The target was a GST N-terminal domain-containing protein from Myxococcia.

Target sequence: MALTAAGVAYEDIRLNRDQWLELKPSVPFGALPVLTDGNRRIAQSNAILGYIGRGHGLHPTDSWQAAEHEALMQSVEDLRAKLPDGKGQTPDEKKAAREAFAAGWLNQWAATVSAQIAGLFLAGPALNVADIKLYVIMRSMLTGTFDHIPAAGFDAFPKLVALHAAVDAHPAIHGCFHKA

Starting minibinder: EPTYKFLYDPVGDAALLSDEEIAAIRAEYPDNFEEALAEEFGFDYDDDDYDDEAFAYLETYLLLNILANR

Structure prediction before any mutation:
């Protein structure tokens, strides 16, 4: 329905467990999600985002800028991998580890990313796939999803907070998360 | 005739949901869809146990939704 309005059409295919186990040997890297374009399949979230972005004017055409956005997108994966998960720790130990992470690595990450924001979005006035990547992780951090990572810590990085708000205001994004 | 087909699965840690179930979650929880989806898929957002597949799904879904509605 909305897909017929001069937009790019897509089909969201969810597999049950038995379907996945049967398909798994034939997909790249044995993992999902996977994007299919004609007879071709591509895995890995950043590769999927980059592929779609390049095909639709949502990724830089300059090779250096493209590399900078790709590095930033990989740093979001690094953030999630480095976030202390509390396994094998008491609640107080998890809290201390998360507070140290927020004051150290996360603070440096936010400063590094903020320095790369050229305008309202990373590349300036136009939204790219790297902005969506940032939006998703920033939404989790700003809504309190991660215990002991205070949203207020990002007050020092107004460009990053403004980028999140700008992506959040996009009609196709806003409609996913907010009642009118 | 879709340009893209986006495949994902709940492997081990997620509930299996139909298109109707996903649509129902969106309608019931429009302000907290990600958290509601985590509960239906078995993701543990209360324990901060992060599922990379859930983040990858959301990132790609939002991009495709932008393209479908431009």
């Amino acid at each position: 329905m909305a897909l017929t309005a001069a937009g790019v059409a897509y089909e969201d295919i969810r597999l049950n467990r038995d379907q996945w186990l049967e398909l798994k040997p034939s997909v790249p890297f044995g993992a999902l999600p996977v994007l299919t374009d004609g007879n071709r399949r591509i895995a890995q979230s950043n590769a999927i985002l980059g592929y779609i972005g390049r095909g639709h004017g949502l990724h830089p055409t300059d090779s250096w800028q493209a590399a900078e956005h790709e590095a930033l997108m990989q740093s979001v994966e690094d953030l999630r991998a480095k976030l202390p998960d509390g396994k094998g720790q008491t609640p107080d130990e998890k809290k201390a580890a998360r507070e140290a992470f927020a004051a150290g690595w996360l603070n440096q990450w936010a400063a590094t990313v903020s320095a790369q924001i050229a305008g309202l979005f990373l590349a300036g006035p136009a939204l790219n796939v790297a902005d969506i990547k940032l939006y998703v992780i920033m939404r989790s951090m700003l809504t309190g999803t991660f215990d002991h990572i205070p949203a207020a810590g990002f007050d020092a990085f107004p460009k990053l907070v403004a980028l999140h708000a700008a992506v959040d205001a996009h009609p196709a994004i806003h409609g996913c998360f907010h009642k009118a | 005739e879709p340009t893209y087909k986006f495949l994902y699965d709940p492997v081990g840690d997620a509930a299996l949901l139909s298109d109707e179930e996903i649509a129902a979650i969106r309608a019931e929880y429009p302000d907290n869809f990600e958290e509601a989806l985590a509960e239906e898929f078995g993701f543990d957002y209360d324990d901060d146990d992060y599922d990379d597949e859930a983040f990858a799904y959301l990132e790609t879904y939002l991009l495709l939704n932008i393209l479908a509605n431009r």

Every structure and every effect on binding described here was predicted by a model, and none was measured.

## Candidate 1: Phe55Glu

Compared with the starting design, the first incumbent, the binder carrying Phe55Glu showed no change in predicted affinity. In the binder's fourth helix, Phe55 had rested against target Arg80, Val136, Ser140 and Phe146. Glutamate kept Val136 and took over the salt bridge to Arg80 from binder Asp52, perhaps offsetting the lost ring.

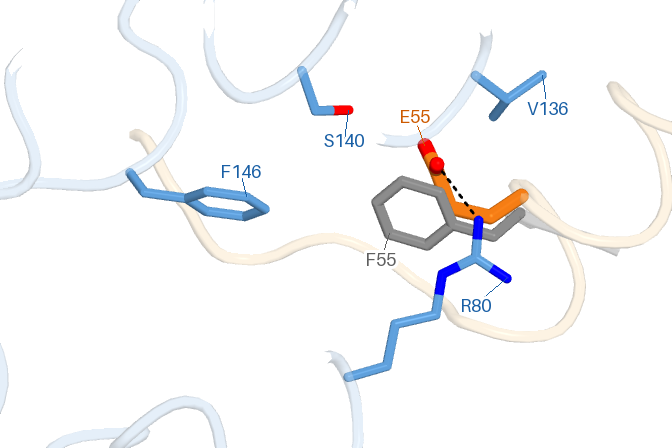
Phe55Glu beside target Arg80, Val136, Ser140 and Phe146, with the old side chain gray, the new one orange and target residues blue. Each close-up shows one of several predicted models, with close polar atoms joined by dashes; only those that persist from model to model count as bonds in the text.

## Candidate 2: Glu53Asn

Introducing Glu53Asn into the same helix preserved predicted affinity. Glutamate had leaned on target Leu32, which the shorter asparagine only grazed, so this contact apparently mattered little.

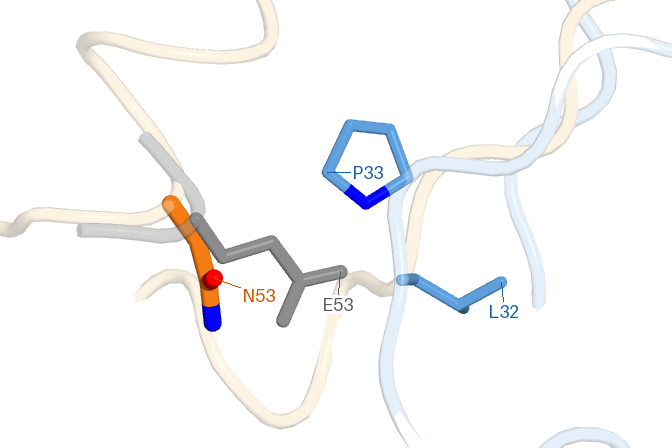
Glu53Asn near target Leu32 and Pro33.

## Candidate 3: Lys5Asn, Leu7Tyr, Leu58Met

Per the model, Lys5Asn, Leu7Tyr and Leu58Met together probably did not alter affinity. Binder strand positions 5 and 7 kept their backbone hydrogen bonds to target Thr36 and Val34, which require no particular side chain, and tyrosine added a contact with Thr36. In the fourth helix, methionine covered target Val136 and Phe177 as leucine had.

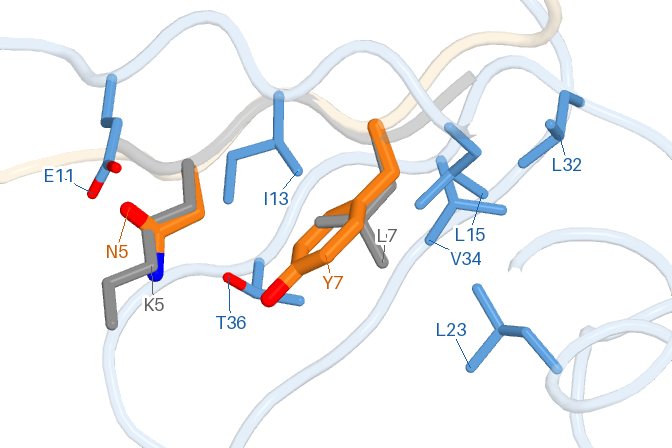
Leu7Tyr and Lys5Asn near target Ile13, Val34 and Thr36.

## Candidate 4: Phe6Leu

With Phe6Leu in place, the binder outperformed the incumbent in the prediction and replaced it. This strand position kept its backbone hydrogen bonds to target Glu11 and Ile13 but lost the ring's contacts with Pro33 and Leu35. Meanwhile, binder Ala56 reached target Ser45 and binder Tyr57 reached target Asp12. The smaller side chain may have let the fourth helix settle closer.

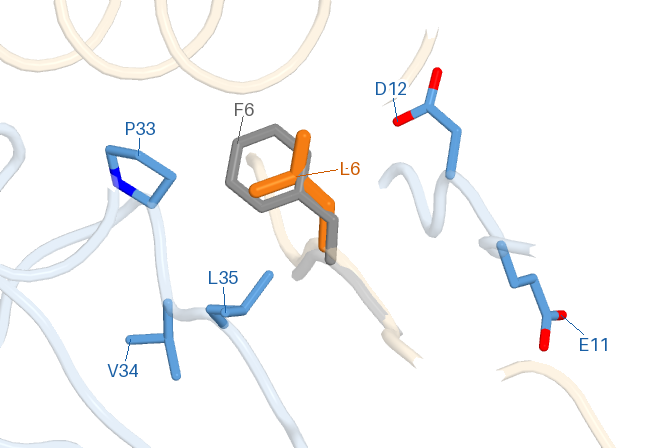
Phe6Leu near target Glu11, Pro33 and Leu35.

## Candidate 5: Glu34Asp

When Glu34Asp was applied, predicted binding persisted unchanged. Neither acid, in the binder's third helix, touched the target consistently in this pose, which probably explained the indifference.

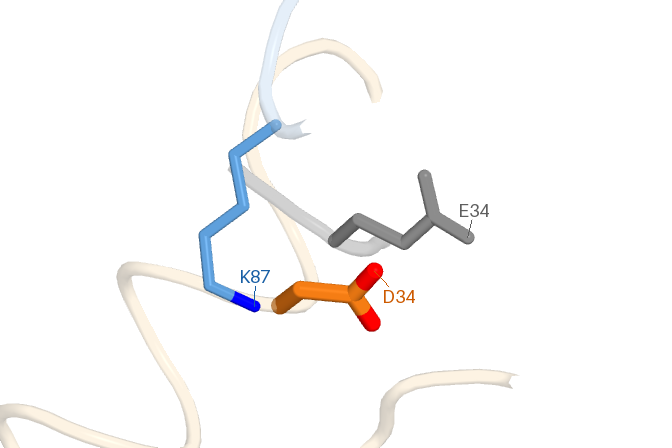
Glu34Asp and target Lys87, with the old binder laid onto the new pose.

## Candidate 6: Pro10Glu

Compared with the incumbent, the binder carrying Pro10Glu showed a large gain in predicted affinity, and the mutation was carried forward. In the binder's first helix, proline had sat against target Arg14. Glutamate, which has the backbone NH that proline lacks, formed a main-chain hydrogen bond with target Leu15 and touched Asn16.

Elsewhere, binder Asp13 gained a salt bridge to target Arg14 and the backbone of binder Leu17 bonded to target Arg139, while binder Asp48 lost its bridges to target Lys94 and Arg98. The benefit may have come from this wider rearrangement more than from any single bond.

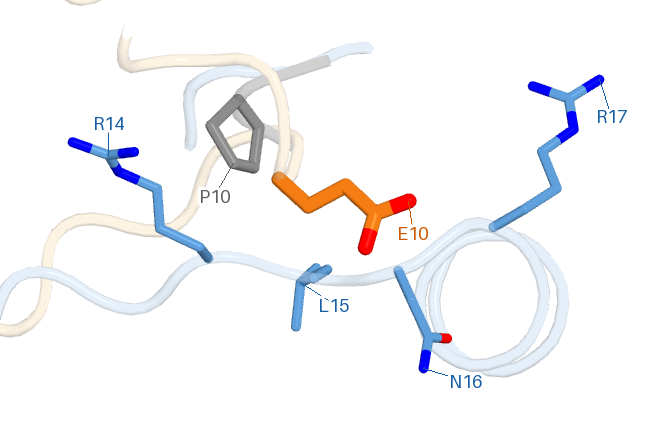
Pro10Glu beside target Arg14, Leu15, Asn16 and Arg17.

## Candidate 7: Tyr57Ser

Introducing Tyr57Ser lowered predicted affinity. From the binder's fourth helix, tyrosine had hydrogen-bonded to target Asp12 and Arg14 and lain against Asp12 and Pro33. Serine retained only Pro33 and was probably too small to fill the space.

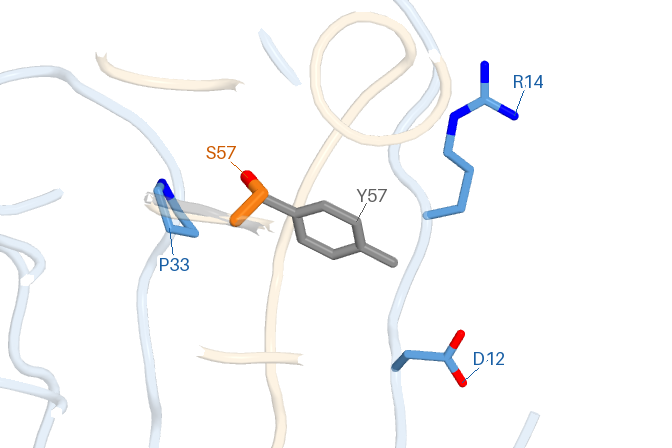
Tyr57Ser near target Asp12, Arg14 and Pro33.

## Candidate 8: Leu16Pro, Tyr61Trp, Asn69Arg

Per the model, Leu16Pro, Tyr61Trp and Asn69Arg together probably lowered affinity. Proline, in the binder's first helix, met target Phe177, which leucine had only brushed. In the fourth helix, tryptophan hydrogen-bonded to target Tyr10 and exchanged Asp12 for Cys176, while arginine added target Pro171 to an existing contact with Ala172. Lost bonds from binder Asp13 to target Arg14 and from binder Asn65 to target Ala172 may have outweighed these additions, but no single mutation could be blamed.

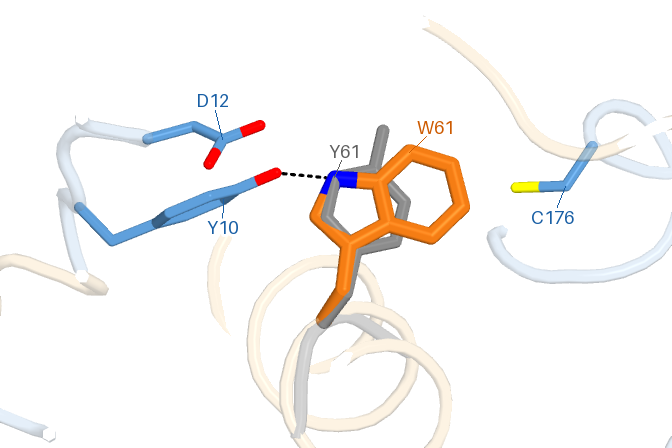
Tyr61Trp near target Tyr10, Asp12 and Cys176.

## Candidate 9: Leu6Tyr, Tyr8His, Pro10-site mutation Glu10Met

With Leu6Tyr, Tyr8His and Glu10Met in place, the binder fell far below the incumbent in predicted affinity. Tyrosine put a ring back on the binder's strand, against target Pro33, Val34 and Leu35, and binder Ala56 lost target Ser45. Histidine left target Leu32 and Pro33 for Asp12 and Arg14, and methionine left target Leu15 and Asn16 for Arg14. Overwriting both earlier gains plausibly caused the drop, although the three effects were not separated.

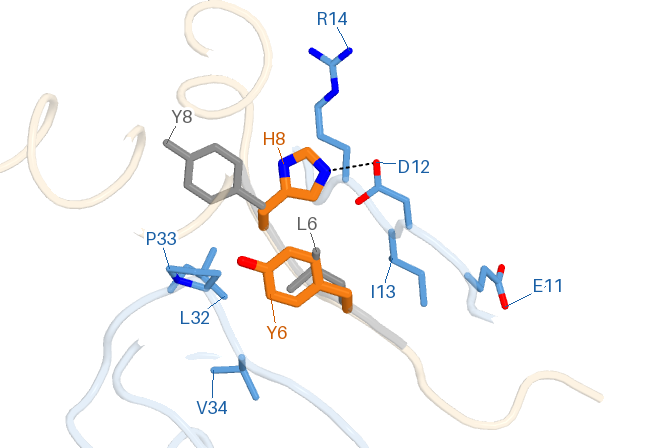
Tyr8His and Leu6Tyr near target Asp12, Arg14, Pro33 and Val34.

## Candidate 10: Glu53Gln

When Glu53Gln was applied, predicted binding held steady. Glutamine lay against target Leu32 just as glutamate had. Like the earlier asparagine, it suggested that binder position 53 needed no charge.

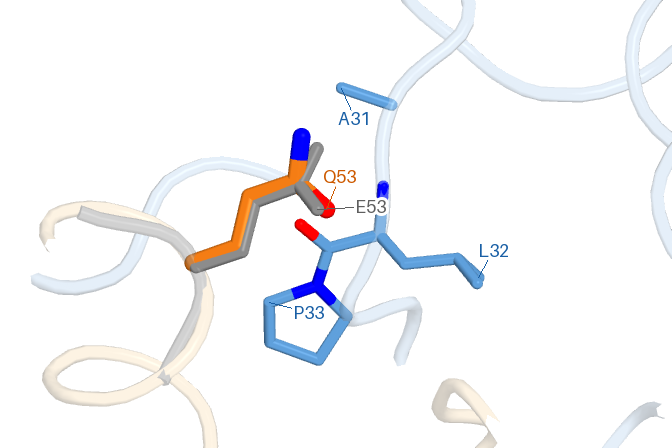
Glu53Gln near target Ala31, Leu32 and Pro33.

## Candidate 11: Asp46Glu

Compared with the incumbent, the binder carrying Asp46Glu showed no change in predicted affinity. This loop residue bonded to target Lys87 through its backbone, so the longer side chain probably mattered little. Binder Glu10 lost its bond to target Leu15 without evident cost, suggesting that this bond alone did not explain the gain from Pro10Glu.

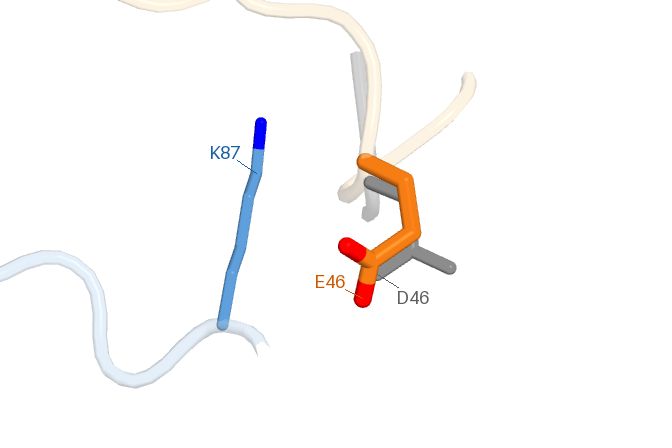
Asp46Glu beside target Lys87.

## Candidate 12: Pro2Glu, Asp31Leu, Glu59Asp

Introducing Pro2Glu, Asp31Leu and Glu59Asp sharply lowered predicted affinity. Near the binder's N-terminus, proline had covered target Ala9, Tyr10 and Glu11. Glutamate instead brought its negative charge near target Asp37, and binder Thr3 lost its backbone bond to target Ala9. Leucine, in a loop, gave up target His148. In the fourth helix, aspartate kept the bonds to target Ser45 and Lys133 but no longer reached Val136. Both charge repulsion and looser packing were plausible causes.

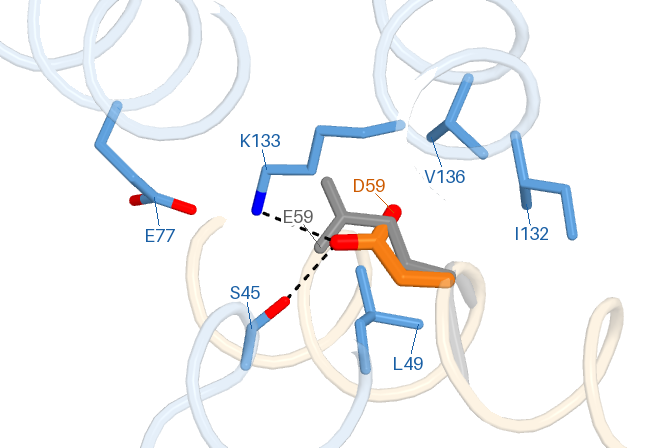
Glu59Asp among target Ser45, Leu49, Glu77, Lys133 and Val136.

## Candidate 13: Asp19Gln, Phe55Leu, Ala68Glu

Per the model, Asp19Gln, Phe55Leu and Ala68Glu together probably left affinity unaltered. In the binder's second helix, glutamine traded a salt bridge to target Arg139 and a backbone bond to Phe177 for contact with Thr143. Leucine kept target Arg80 and Val136 but lost Ile137, Ser140 and Phe146, and glutamate touched target Tyr10 as alanine had. The contacts did not explain why these losses were tolerated.

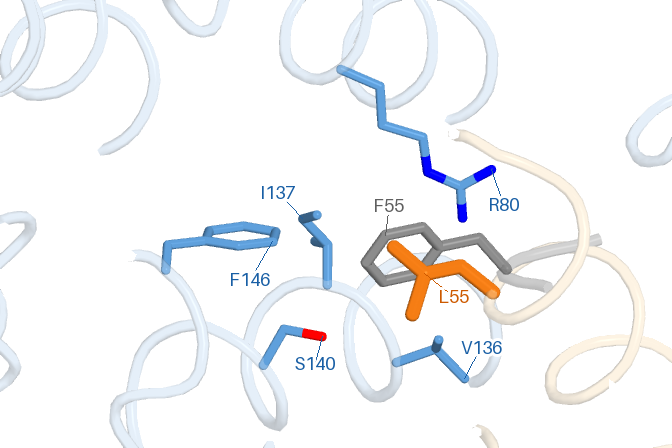
Phe55Leu near target Arg80, Val136, Ile137, Ser140 and Phe146.

## Candidate 14: Ile22Tyr

With Ile22Tyr in place, the binder underperformed the incumbent in the prediction. Isoleucine in the second helix had nestled against target Thr145, which tyrosine hardly reached. Binder Asp19 and Asp31 also lost target His178 and His148, respectively, so the bulky ring may have displaced this part of the binder.

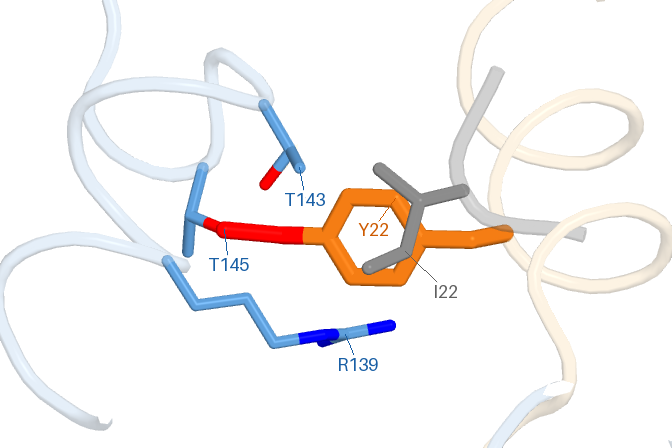
Ile22Tyr near target Arg139, Thr143 and Thr145.

## Candidate 15: Asp31Thr

When Asp31Thr was applied, predicted binding stayed level. Threonine maintained the binder loop's contact with target His148, which apparently did not depend on a negative charge.

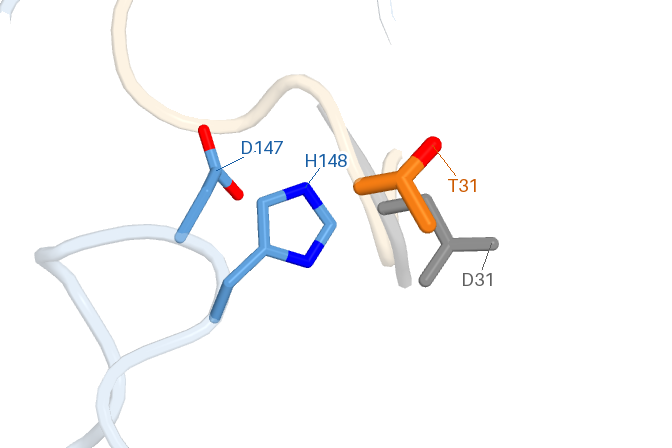
Asp31Thr beside target Asp147 and His148.

## Candidate 16: Tyr8Arg, Asn32Ser, Tyr57Phe

Compared with the incumbent, the binder carrying Tyr8Arg, Asn32Ser and Tyr57Phe showed a gain in predicted affinity, and all three were kept. Arginine preserved the strand's backbone bonds to target Ile13 and Leu15 and left Leu32 and Pro33 to form a salt bridge with Asp12, despite the positive Arg14 nearby. Serine, like the loop asparagine before it, only skimmed target Asp147. Phenylalanine lost tyrosine's hydrogen bonds and its contact with target Pro33 but stayed against Asp12.

The salt bridge was a plausible source of the gain, though no variant isolated it. Set beside Tyr57Ser, the result suggested that binder position 57 needed its ring more than its hydroxyl.

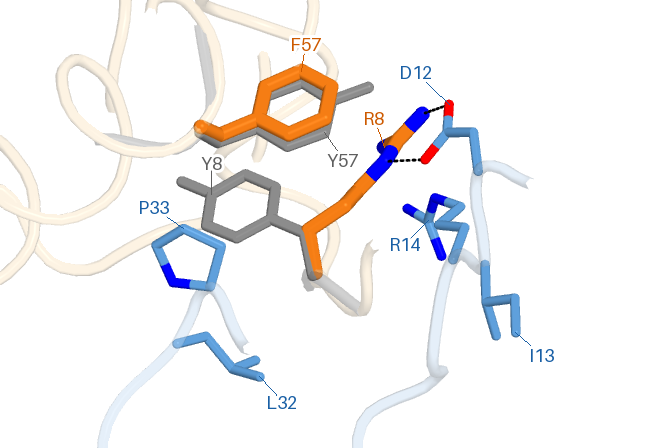
Tyr8Arg and Tyr57Phe near target Asp12, Arg14, Leu32 and Pro33.

## Candidate 17: Pro2Val, Phe55Leu, Ala56Ser

Introducing Pro2Val, Phe55Leu and Ala56Ser maintained predicted affinity. Valine replaced proline's packing with backbone bonds to target Gly7 and Ala9, and leucine again kept only target Arg80 and Val136. Serine stayed on target Pro33 but exchanged Ser45 for a hydrogen bond to Arg80, which also paired with binder Glu59. The polar gains may have balanced the lost packing.

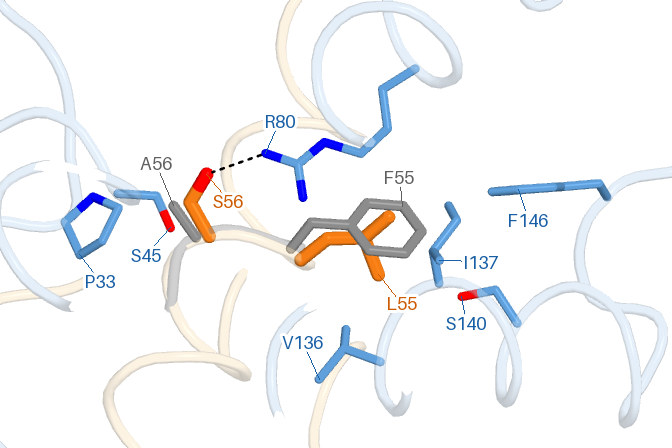
Phe55Leu and Ala56Ser near target Pro33, Ser45, Arg80 and Val136.

## Candidate 18: Pro2Val

Per the model, Pro2Val alone probably did not alter affinity. Valine kept target Tyr10 but lost Ala9 and Glu11, suggesting that proline's broader contact was dispensable.

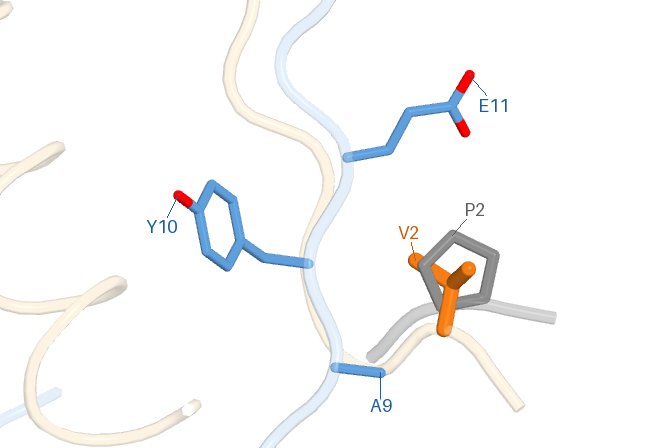
Pro2Val near target Ala9, Tyr10 and Glu11.

## What the predictions favored

The best design was candidate 16, which carried Phe6Leu, Tyr8Arg, Pro10Glu, Asn32Ser and Tyr57Phe and was predicted to bind far better than the start.

Final minibinder: EPTYKLLRDEVGDAALLSDEEIAAIRAEYPDSFEEALAEEFGFDYDDDDYDDEAFAFLETYLLLNILANR

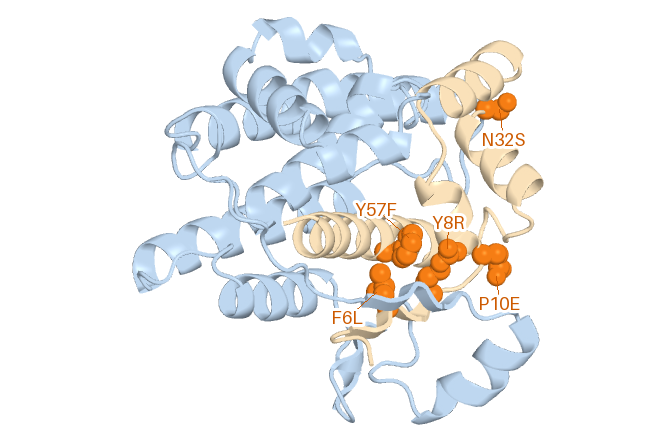
The final complex, with the target pale blue, the binder pale orange and side chains that differ from the start as orange spheres.

The modelled interface rested on two main elements. Binder residues 3 to 8 paired through their backbone with target residues 9 to 15 and 34 to 36. The fourth helix laid binder Leu58, Leu62, Leu63, Leu64, Ile66 and Leu67 against a largely hydrophobic surface that included target Ile52, Ile132, Val136 and Phe177, while binder Glu59 paired with target Lys133. Most of these helix positions were never varied.

On the binder, the predictions favored leucine over an aromatic ring at position 6, glutamate over proline at 10, isoleucine over tyrosine at 22, and an aromatic ring over serine at 57. Arginine at 8, facing target Asp12, was favored as part of a combination. Positions 34, 46, 53 and 55 tolerated the replacements tried, as position 2 did valine and position 31 threonine. Less certainly, because these mutations came in groups, the predictions argued against an acid at binder position 2 near target Asp37, leucine at 31, a shorter acid at 59, and the combination of Leu16Pro, Tyr61Trp and Asn69Arg.